# Shaping an antibody around a carrier protein's serine

A serine in an Asp-Ser-Leu motif marks this site on the target, a phosphopantetheine-containing protein from Enterobacterales. Everything said here about structures and binding is computed, not measured.

Target: MSEVIKSEIYSIVCEMLCDAKDLEPETLSEDLPLKSLKLDSLDYVELMVLVKREFDISLSADMFIEHPDMTLGEMCQMLEALR

Starting antibody Fv: VH: EVQLVESGAEVKKPGASVKVSCKASGYTFTKYAITWVRQAPGQGLEWMGWINPESGTTNYAQRLQGRVTMTTDTSTSTAYMELRSLRSDDTAVYYCARIFRSRRSKGGVSFDPWGQGTLVTVSS VL: DIQMTQSPSSLSASVGDRVTITCRASQSIFIEFNWYQQKPGKAPKLLISADGSRASGVPSRFSGSGSGTDFTLTISSLQPDDFATYYCQQLFIIYYTFGQGTKLEIK

Folding the sequences together gives this model.
């Protein structure tokens, strides 16, 4: 796999996800479906708070509802568009 | 032991407001969210929303948006739920509960423990 | 607005019976379930959390199972203390929804 230039959003979100789910960074990739991480209610709250604090993005549950199969890379692209 | 103790029963008239308190003990108050659930007589449980004491972040059930406010006072480890513009169908027992997860990476988010409940009666 | 259905709404059973109570979600993605017991005049108490574990002090005759959109609570051999109302709770992202409840009565 070639190294992809990682956005600031992708890097910060991945750090949170690795901490929340006790994962090594190598297990995450842009192609990974978000649903495969099995985030719980508190993980979603932490993600919403994180992106608001770090990027002033108001992330709502609608993003997850409307894009149930989105990958980690796709989520970060949508977040970048909302900056 | 972990406990949530709620304020006493209230009798209110339609159009008034009520504010129920929930005092937590036996754990670090700011570490866990507080949620509120109500139960009308003979009915099931209705989730009302939650508040994160550390950040002040709230999330309310859609049916109650605009009428409910949840707050905390971290110096007294107390959560509050205020319901405004009361109607007779707001008559219910109002419970607080802690949103708890025993292991961060394993999941298992649940409401544990619960307060004893506060009866709020709204009658004309 | 995520909906869920709990069935049956009431059930009559005898001591020693095996009882099952079912919750069905409107979708399978982002959904977890908990089970609570409530006796008259008392607050609900947690029985089974979403990871399948029993809460502290809950007897082994209580078990939870499920997949996709269907989740069940099973009581393998009903005891007198088990006559109560049971609620499933759906966790959907940051939203929580309770089933309508199942009143378990003595036959």
């Amino acid at each position: 796999m070639s190294e992809v230039i990682k956005s600031e959003i992708y890097s910060i979100v991945c750090e949170m996800l690795c901490d929340a789910k006790d994962l090594e960074p190598e297990t995450l990739s842009e192609d990974l479906p978000l649903k495969s991480l099995k985030l719980d209610s508190l993980d979603y709250v932490e993600l919403m708070v994180l992106v608001k604090r770090e990027f002033d993005i108001s992330l709502s549950a609608d993003m997850f509802i409307e894009h149930p199969d989105m990958t980690l890379g796709e989520m970060c692209q949508m977040l970048e568009a909302l900056r | 032991e972990v406990q949530l103790v709620e304020s006493g029963a209230e009798v209110k008239k339609p159009g008034a407001s009520v504010k129920v308190s929930c005092k937590a003990s036996g754990y670090t108050f700011t570490k866990y969210a507080i949620t509120w659930v109500r139960q009308a007589p003979g009915q099931g449980l209705e989730w009302m929303g939650w508040i994160n004491p550390e950040s002040g972040t709230t999330n309310y059930a859609q049916r109650l948006q605009g009428r409910v406010t949840m707050t905390t006072d971290t110096s007294t480890s107390t959560a509050y739920m205020e319901l405004r513009s009361l109607r007779s169908d707001d008559t219910a027992v109002y419970y607080c509960a802690r949103i708890f997860r025993s292991r961060r990476s394993k999941g298992g988010v649940s409401f544990d423990p619960w307060g004893q409940g506060t009866l709020v009666t709204v009658s004309s | 607005d995520i909906q869920m259905t709990q069935s049956p709404s009431s059930l009559s059973a005898s001591v020693g019976d095996r009882v099952t109570i079912t919750c069905r979600a409107s979708q399978s993605i982002f959904i977890e379930f908990n089970w609570y017991q409530q006796k008259p005049g008392k607050a609900p108490k947690l029985l089974i959390s979403a990871d399948g574990s029993r809460a502290s002090g809950v007897p082994s005759r209580f078990s939870g199972s499920g997949s996709g959109t269907d989740f069940t609570l099973t009581i393998s051999s009903l005891q007198p203390d088990d006559f109560a109302t049971y609620y499933c709770q759906q966790l959907f992202i940051i939203y929580y929804t309770f089933g309508q409840g199942t009143k378990l009565e003595i036959k």

Numbering is sequential along each chain. Antibody residues carry VH or VL; all others belong to the target. The site is mostly helical, with Asp40 and Pro68 in loops. Each variant is built on and compared with the running best, initially the starting antibody.

## VH arginine 104 to proline, VL tyrosine 96 to phenylalanine

What follows from removing polar groups in CDR-H3 and CDR-L3?

Prediction: Binding is essentially unchanged, and neither change is kept. VH Pro104 gives up salt bridges to Asp19 and Glu46. VL Phe96 trades a hydrogen bond to Ser41 for packing against Ser41 and Val45. These polar contacts seem dispensable, unless the effects cancel.

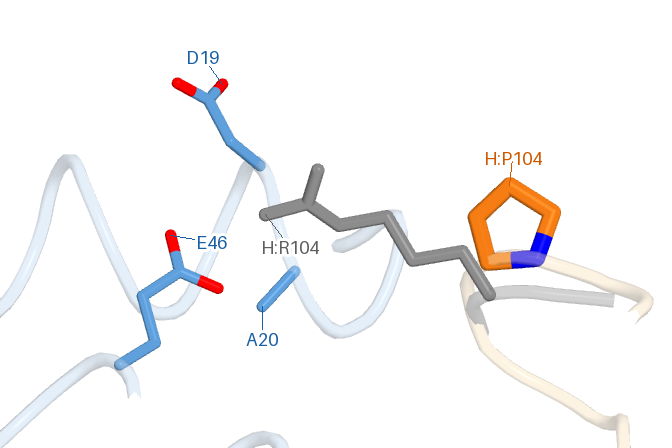
VH arginine 104 (gray) to proline (orange), with target Asp19, Ala20 and Glu46 (blue). Each close-up shows one of several predicted models, with close polar atoms joined by dashes; the text counts only contacts that most of the models share.

## VH arginine 101 to phenylalanine, VL isoleucine 94 to asparagine

How do an aromatic CDR-H3 residue and a polar CDR-L3 residue fare?

Prediction: The pair is strongly deleterious and is dropped. No reliable pose emerges. VH Arg101 had formed salt bridges with Asp40 and Asp43, while VL Ile94 lay against hydrophobic Val45 and Met48. Either loss could be responsible.

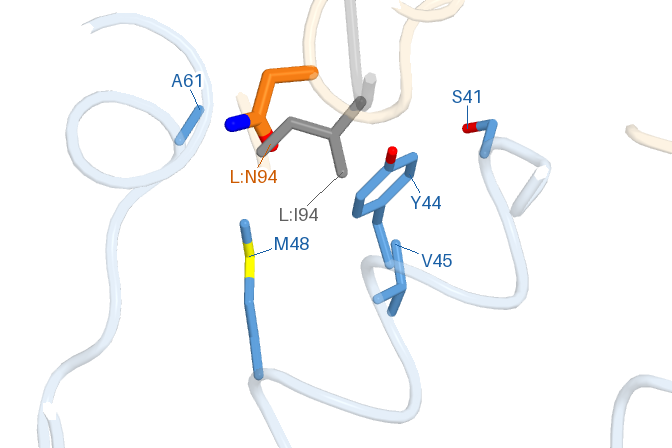
VL isoleucine 94 to asparagine, overlaid on the earlier pose near Val45 and Met48.

## VH arginine 101 to methionine, VL tyrosine 95 to histidine

What about a flexible, uncharged chain and a smaller ring?

Prediction: Binding is greatly reduced, with no dependable pose, so both are discarded. Methionine cannot pair with the aspartates as arginine does, though replacing VL Tyr95 against Ala61 may also hurt.

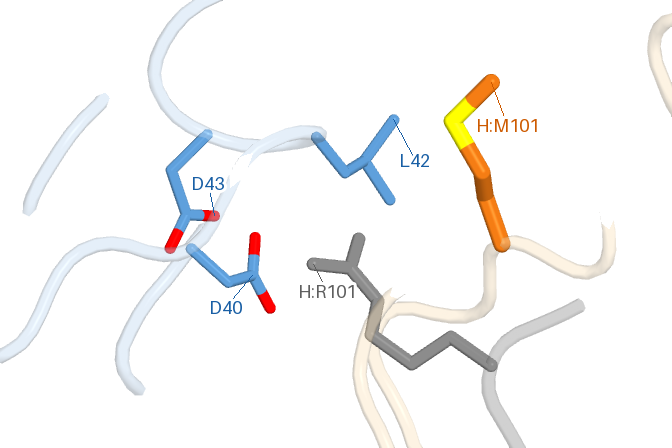
VH arginine 101 to methionine, with Asp40, Leu42 and Asp43.

## VL isoleucine 93 to tryptophan, VL isoleucine 94 to proline

How does CDR-L3 respond to bulk and rigidity?

Prediction: A much weaker binder is expected, and it is set aside. The isoleucines had covered Tyr44, Val45, Met48, Ala61 and Phe64. Crowding or a distorted loop might explain why no pose is trustworthy.

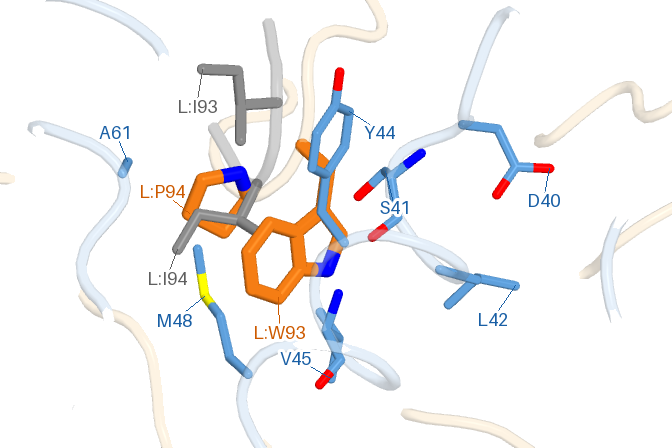
VL isoleucine 93 to tryptophan and 94 to proline, overlaid on the earlier pose near Tyr44, Val45 and Met48.

## VH valine 109 to threonine, VL tyrosine 95 to tryptophan

What do an added hydroxyl and a larger ring do?

Prediction: Binding is reduced, and the running best stands. In CDR-H3, VH Thr109 keeps Leu42 but exchanges Asp40 for Ser41. VL Trp95 adds Ile65, while neighboring VL Ile93 loses Ala61, perhaps displaced by the ring.

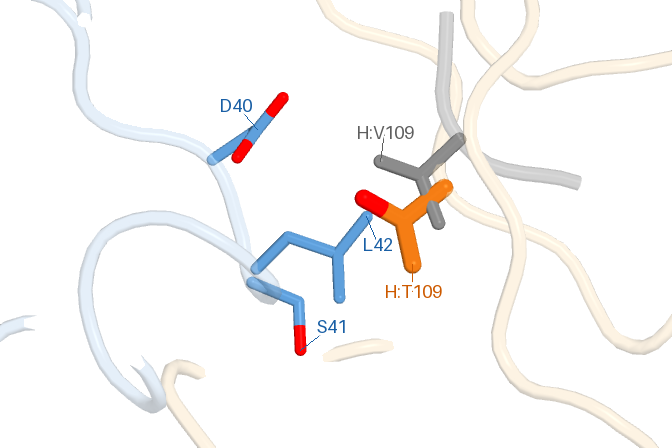
VH valine 109 to threonine, with Asp40, Ser41 and Leu42.

## VL isoleucine 29 to aspartate

What does a negative charge do in CDR-L1?

Prediction: Binding is improved, giving a new running best. Packing on Pro68 gives way to a salt bridge with Lys35, which plausibly outweighs repulsion from nearby Asp69.

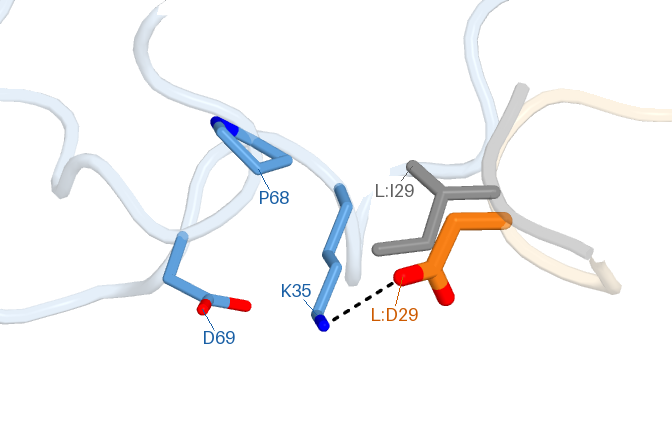
VL isoleucine 29 to aspartate, with Lys35, Pro68 and Asp69.

## VH arginine 104 to lysine, VH glycine 107 to lysine

How do lysines fare in CDR-H3?

Prediction: They are neutral and are not kept. VH Arg104 already lacks steady contacts in the running best, and VH Gly107 only grazes Asp40. Neither lysine engages the target consistently.

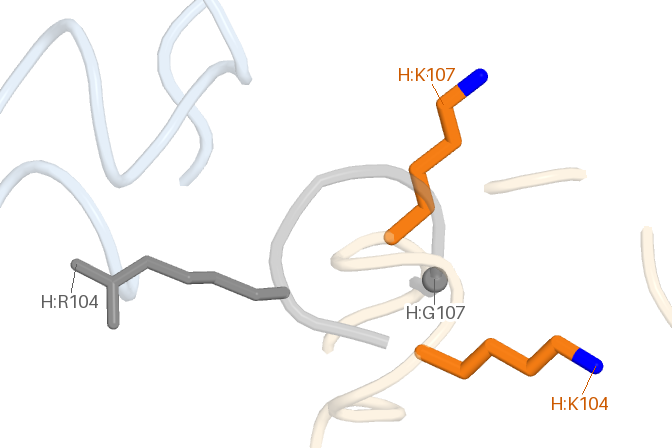
VH arginine 104 to lysine and glycine 107 to lysine, overlaid on the new pose, with no target residue close enough to draw.

## VH alanine 33 to phenylalanine, VH asparagine 52 to serine

What if CDR-H1 gains bulk while CDR-H2 loses some?

Prediction: This variant is expected to be a stronger binder and becomes the running best. VH Ala33 had no steady contact, whereas phenylalanine meets Leu42, Val45, Glu46 and Val49. VH Ser52, like the asparagine, only brushes Val49, and VH Trp50 gains Met48 and Val49. Fuller coverage of this largely hydrophobic surface probably helps, though the changes are not separated.

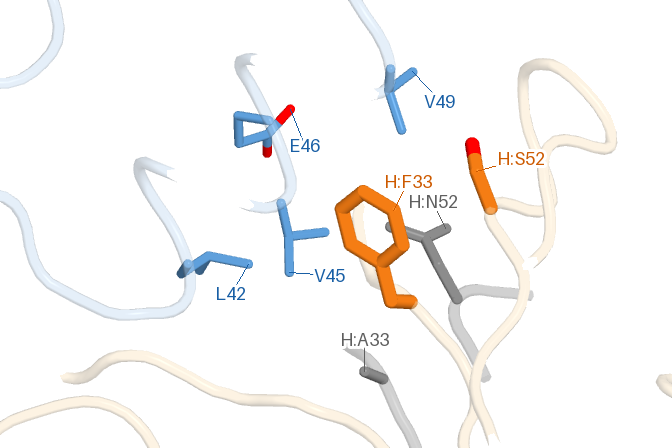
VH alanine 33 to phenylalanine and asparagine 52 to serine, with Leu42, Val45, Glu46 and Val49.

## VH threonine 57 to isoleucine, VL tyrosine 95 to phenylalanine

What comes of making both positions less polar?

Prediction: The pair is beneficial and is carried forward. In CDR-H2, VH Ile57 extends threonine's Val49 contact to Lys52 and Arg53, whose long stems offer nonpolar surface. VL Phe95 keeps Ala61. Either change may contribute, and the gain comes despite VL Asp29 losing its salt bridge.

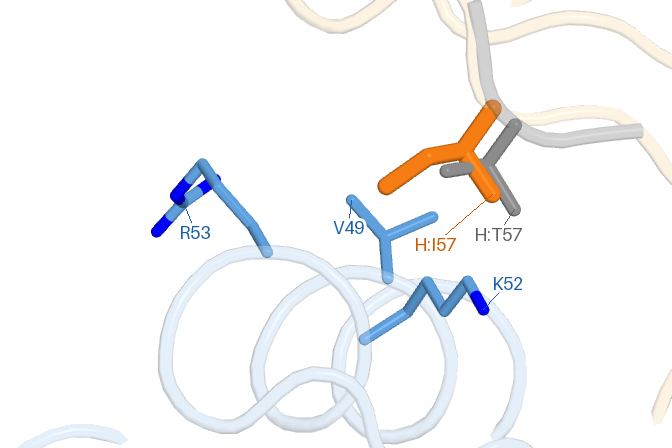
VH threonine 57 to isoleucine, with Val49, Lys52 and Arg53.

## VH serine 55 to glycine

What happens without this CDR-H2 side chain?

Prediction: Binding is about unchanged, so serine stays. Its glancing contacts with Val49 and Arg53 vanish, apparently at little cost.

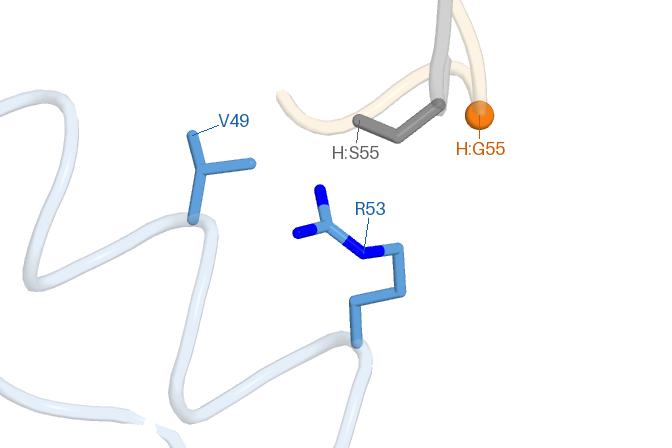
VH serine 55 to glycine, with Val49 and Arg53.

## VH tryptophan 50 to asparagine

How does a small amide compare with a large ring in CDR-H2?

Prediction: It is strongly deleterious, and tryptophan stays. Packing on Val45, Met48 and Val49 disappears, the pose shifts, and VH Phe33 and VH Ile57 lose contacts too. The ring appears to anchor this region.

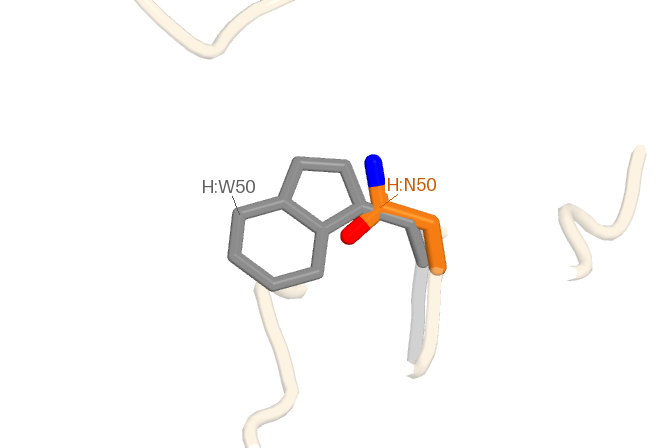
VH tryptophan 50 to asparagine, overlaid on the new pose, with no target residue close enough to draw.

## VH phenylalanine 33 to alanine, VH isoleucine 99 to threonine

What follows from shrinking residues in CDR-H1 and CDR-H3?

Prediction: Binding is sharply reduced, and both are dropped. VH Thr99 sits against Leu42, which isoleucine only skimmed, but VH Ala33 loses the ring's contacts. The pose moves and VH Trp50 leaves Met48 and Val49, suggesting the rings work together.

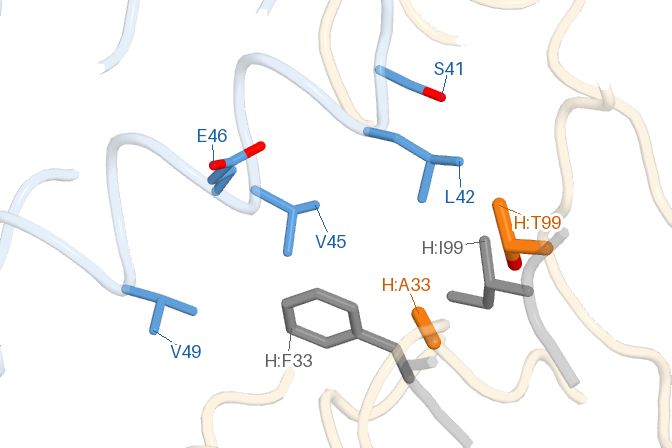
VH phenylalanine 33 to alanine and isoleucine 99 to threonine, with Leu42, Val45, Glu46 and Val49.

## VH phenylalanine 33 to alanine, VH isoleucine 57 to alanine

How do alanines fare on either side of VH Trp50?

Prediction: The variant is expected to be a far weaker binder and is discarded. VH Ala33 makes no steady contact, VH Ala57 scarcely reaches Val49, and VH Trp50 again loses Met48 and Val49. Methyl groups seem too short to cover this surface.

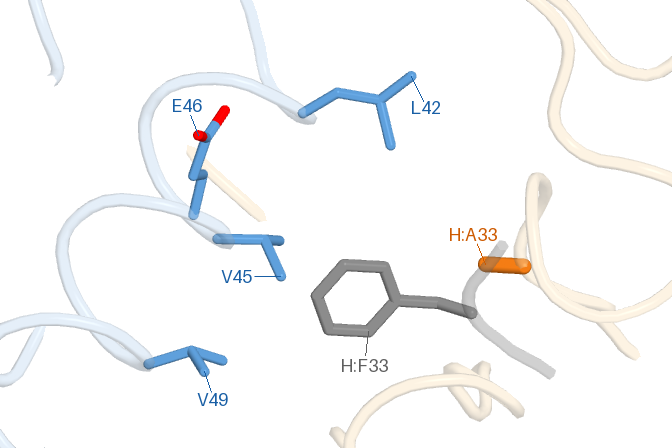
VH phenylalanine 33 to alanine, with Leu42, Val45, Glu46 and Val49.

## VH serine 52 to aspartate, VL isoleucine 31 to valine

What about a CDR-H2 charge and a shorter CDR-L1 residue?

Prediction: The pair is neutral and is not adopted. VH Asp52 meets Val49 more fully than serine but forms no salt bridge. VL position 31 has no steady contact either way.

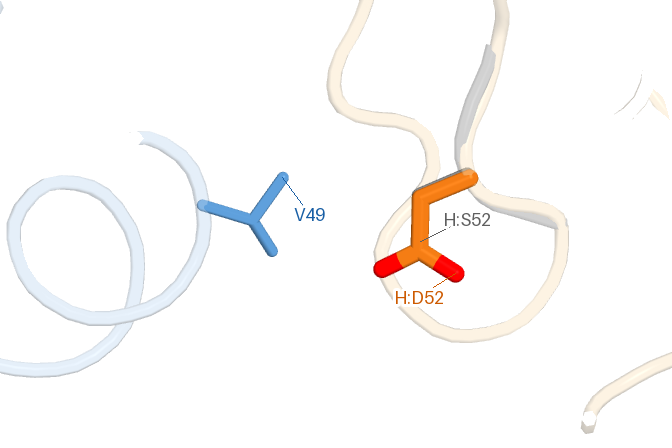
VH serine 52 to aspartate, with Val49.

## VH arginine 101 to leucine, VL phenylalanine 95 to leucine

How does leucine serve at both positions?

Prediction: Binding is greatly reduced, so neither is kept. The leucines retain Leu42 and Ala61 respectively, but the VH Arg101 salt bridges go, a likely cause. The pose shifts and VH Phe33 loses most of its packing, although VH Arg103 picks up Asp43.

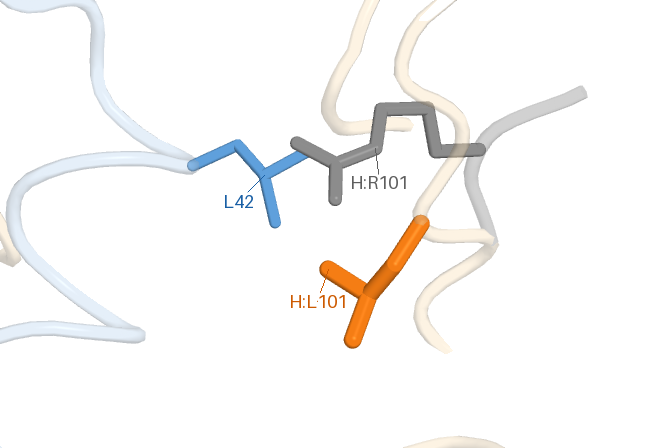
VH arginine 101 to leucine, overlaid on the new pose near Leu42.

## VH arginine 101 to proline, VH valine 109 to proline

What do prolines do to CDR-H3?

Prediction: They are deleterious and are dropped. VH Pro101 forfeits the salt bridges and hardly reaches Leu42, while VH Pro109 exchanges Asp40 for Ser41. The contacts do not explain why this costs less than the other VH Arg101 replacements.

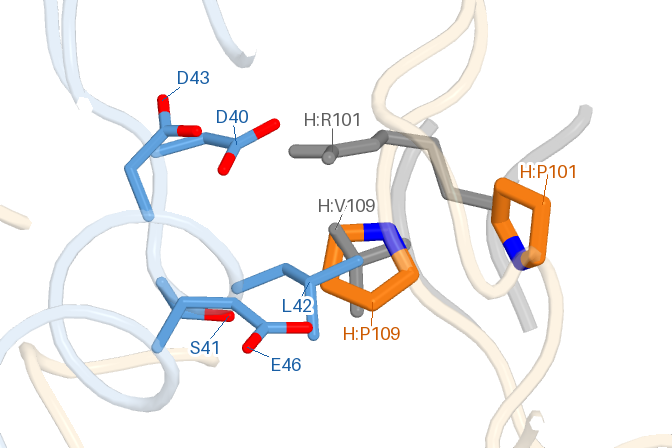
VH arginine 101 to proline and valine 109 to proline, with Asp40, Ser41, Leu42 and Asp43.

## VL aspartate 29 to isoleucine, VL isoleucine 93 to threonine

What if CDR-L1 loses a charge and CDR-L3 gains a hydroxyl?

Prediction: A much weaker binder is expected, and the running best stands. VL Ile29 packs against Lys35 and Pro68, where aspartate only brushed Pro68. VL Thr93 keeps Tyr44 and Phe64 but loses Ala61 and Ile65. Both thinner hydrophobic coverage and undoing an earlier gain may contribute.

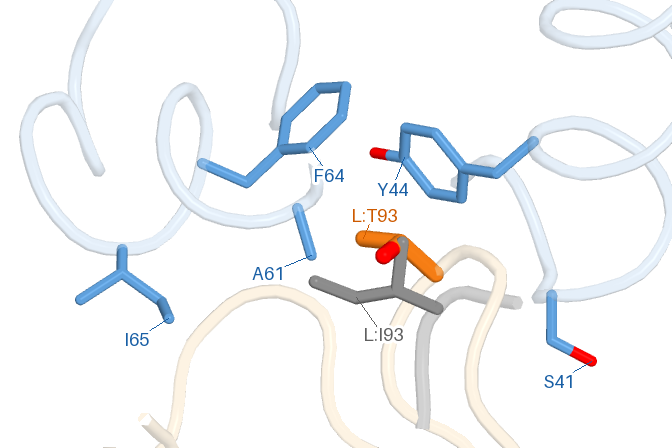
VL isoleucine 93 to threonine, with Tyr44, Ala61, Phe64 and Ile65.

## The resulting design

The best design overall carries VH Phe33, VH Ser52, VH Ile57, VL Asp29 and VL Phe95. Its modelled interface is confident, and it is predicted to bind much more strongly than the start.

Final antibody: VH: EVQLVESGAEVKKPGASVKVSCKASGYTFTKYFITWVRQAPGQGLEWMGWISPESGITNYAQRLQGRVTMTTDTSTSTAYMELRSLRSDDTAVYYCARIFRSRRSKGGVSFDPWGQGTLVTVSS VL: DIQMTQSPSSLSASVGDRVTITCRASQSDFIEFNWYQQKPGKAPKLLISADGSRASGVPSRFSGSGSGTDFTLTISSLQPDDFATYYCQQLFIIFYTFGQGTKLEIK

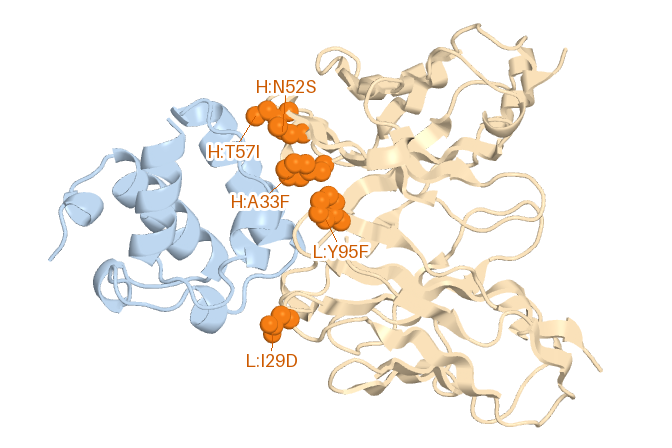
The final complex, with the target pale blue, the antibody pale orange and changed side chains as orange spheres.

## What this target wants

The predictions favor large hydrophobic side chains over Leu42, Val45, Met48 and Val49: VH Trp50 and VH Phe33, flanked by VH Ile57. They also favor VL Ile93 and VL Ile94 against the surface around Tyr44, with VL Phe95 on Ala61.

The favored charges are VH Arg101, paired with Asp40 and Asp43, and VL Asp29, although its Lys35 bridge does not persist. VH positions 52, 55 and 104 appear tolerant.

The predictions argue against shrinking the aromatic anchors, removing the VH Arg101 charge, or putting polar, bulky or rigid replacements at VL positions 93 and 94. Of these warnings, only the one for VH Trp50 rests on an isolated change.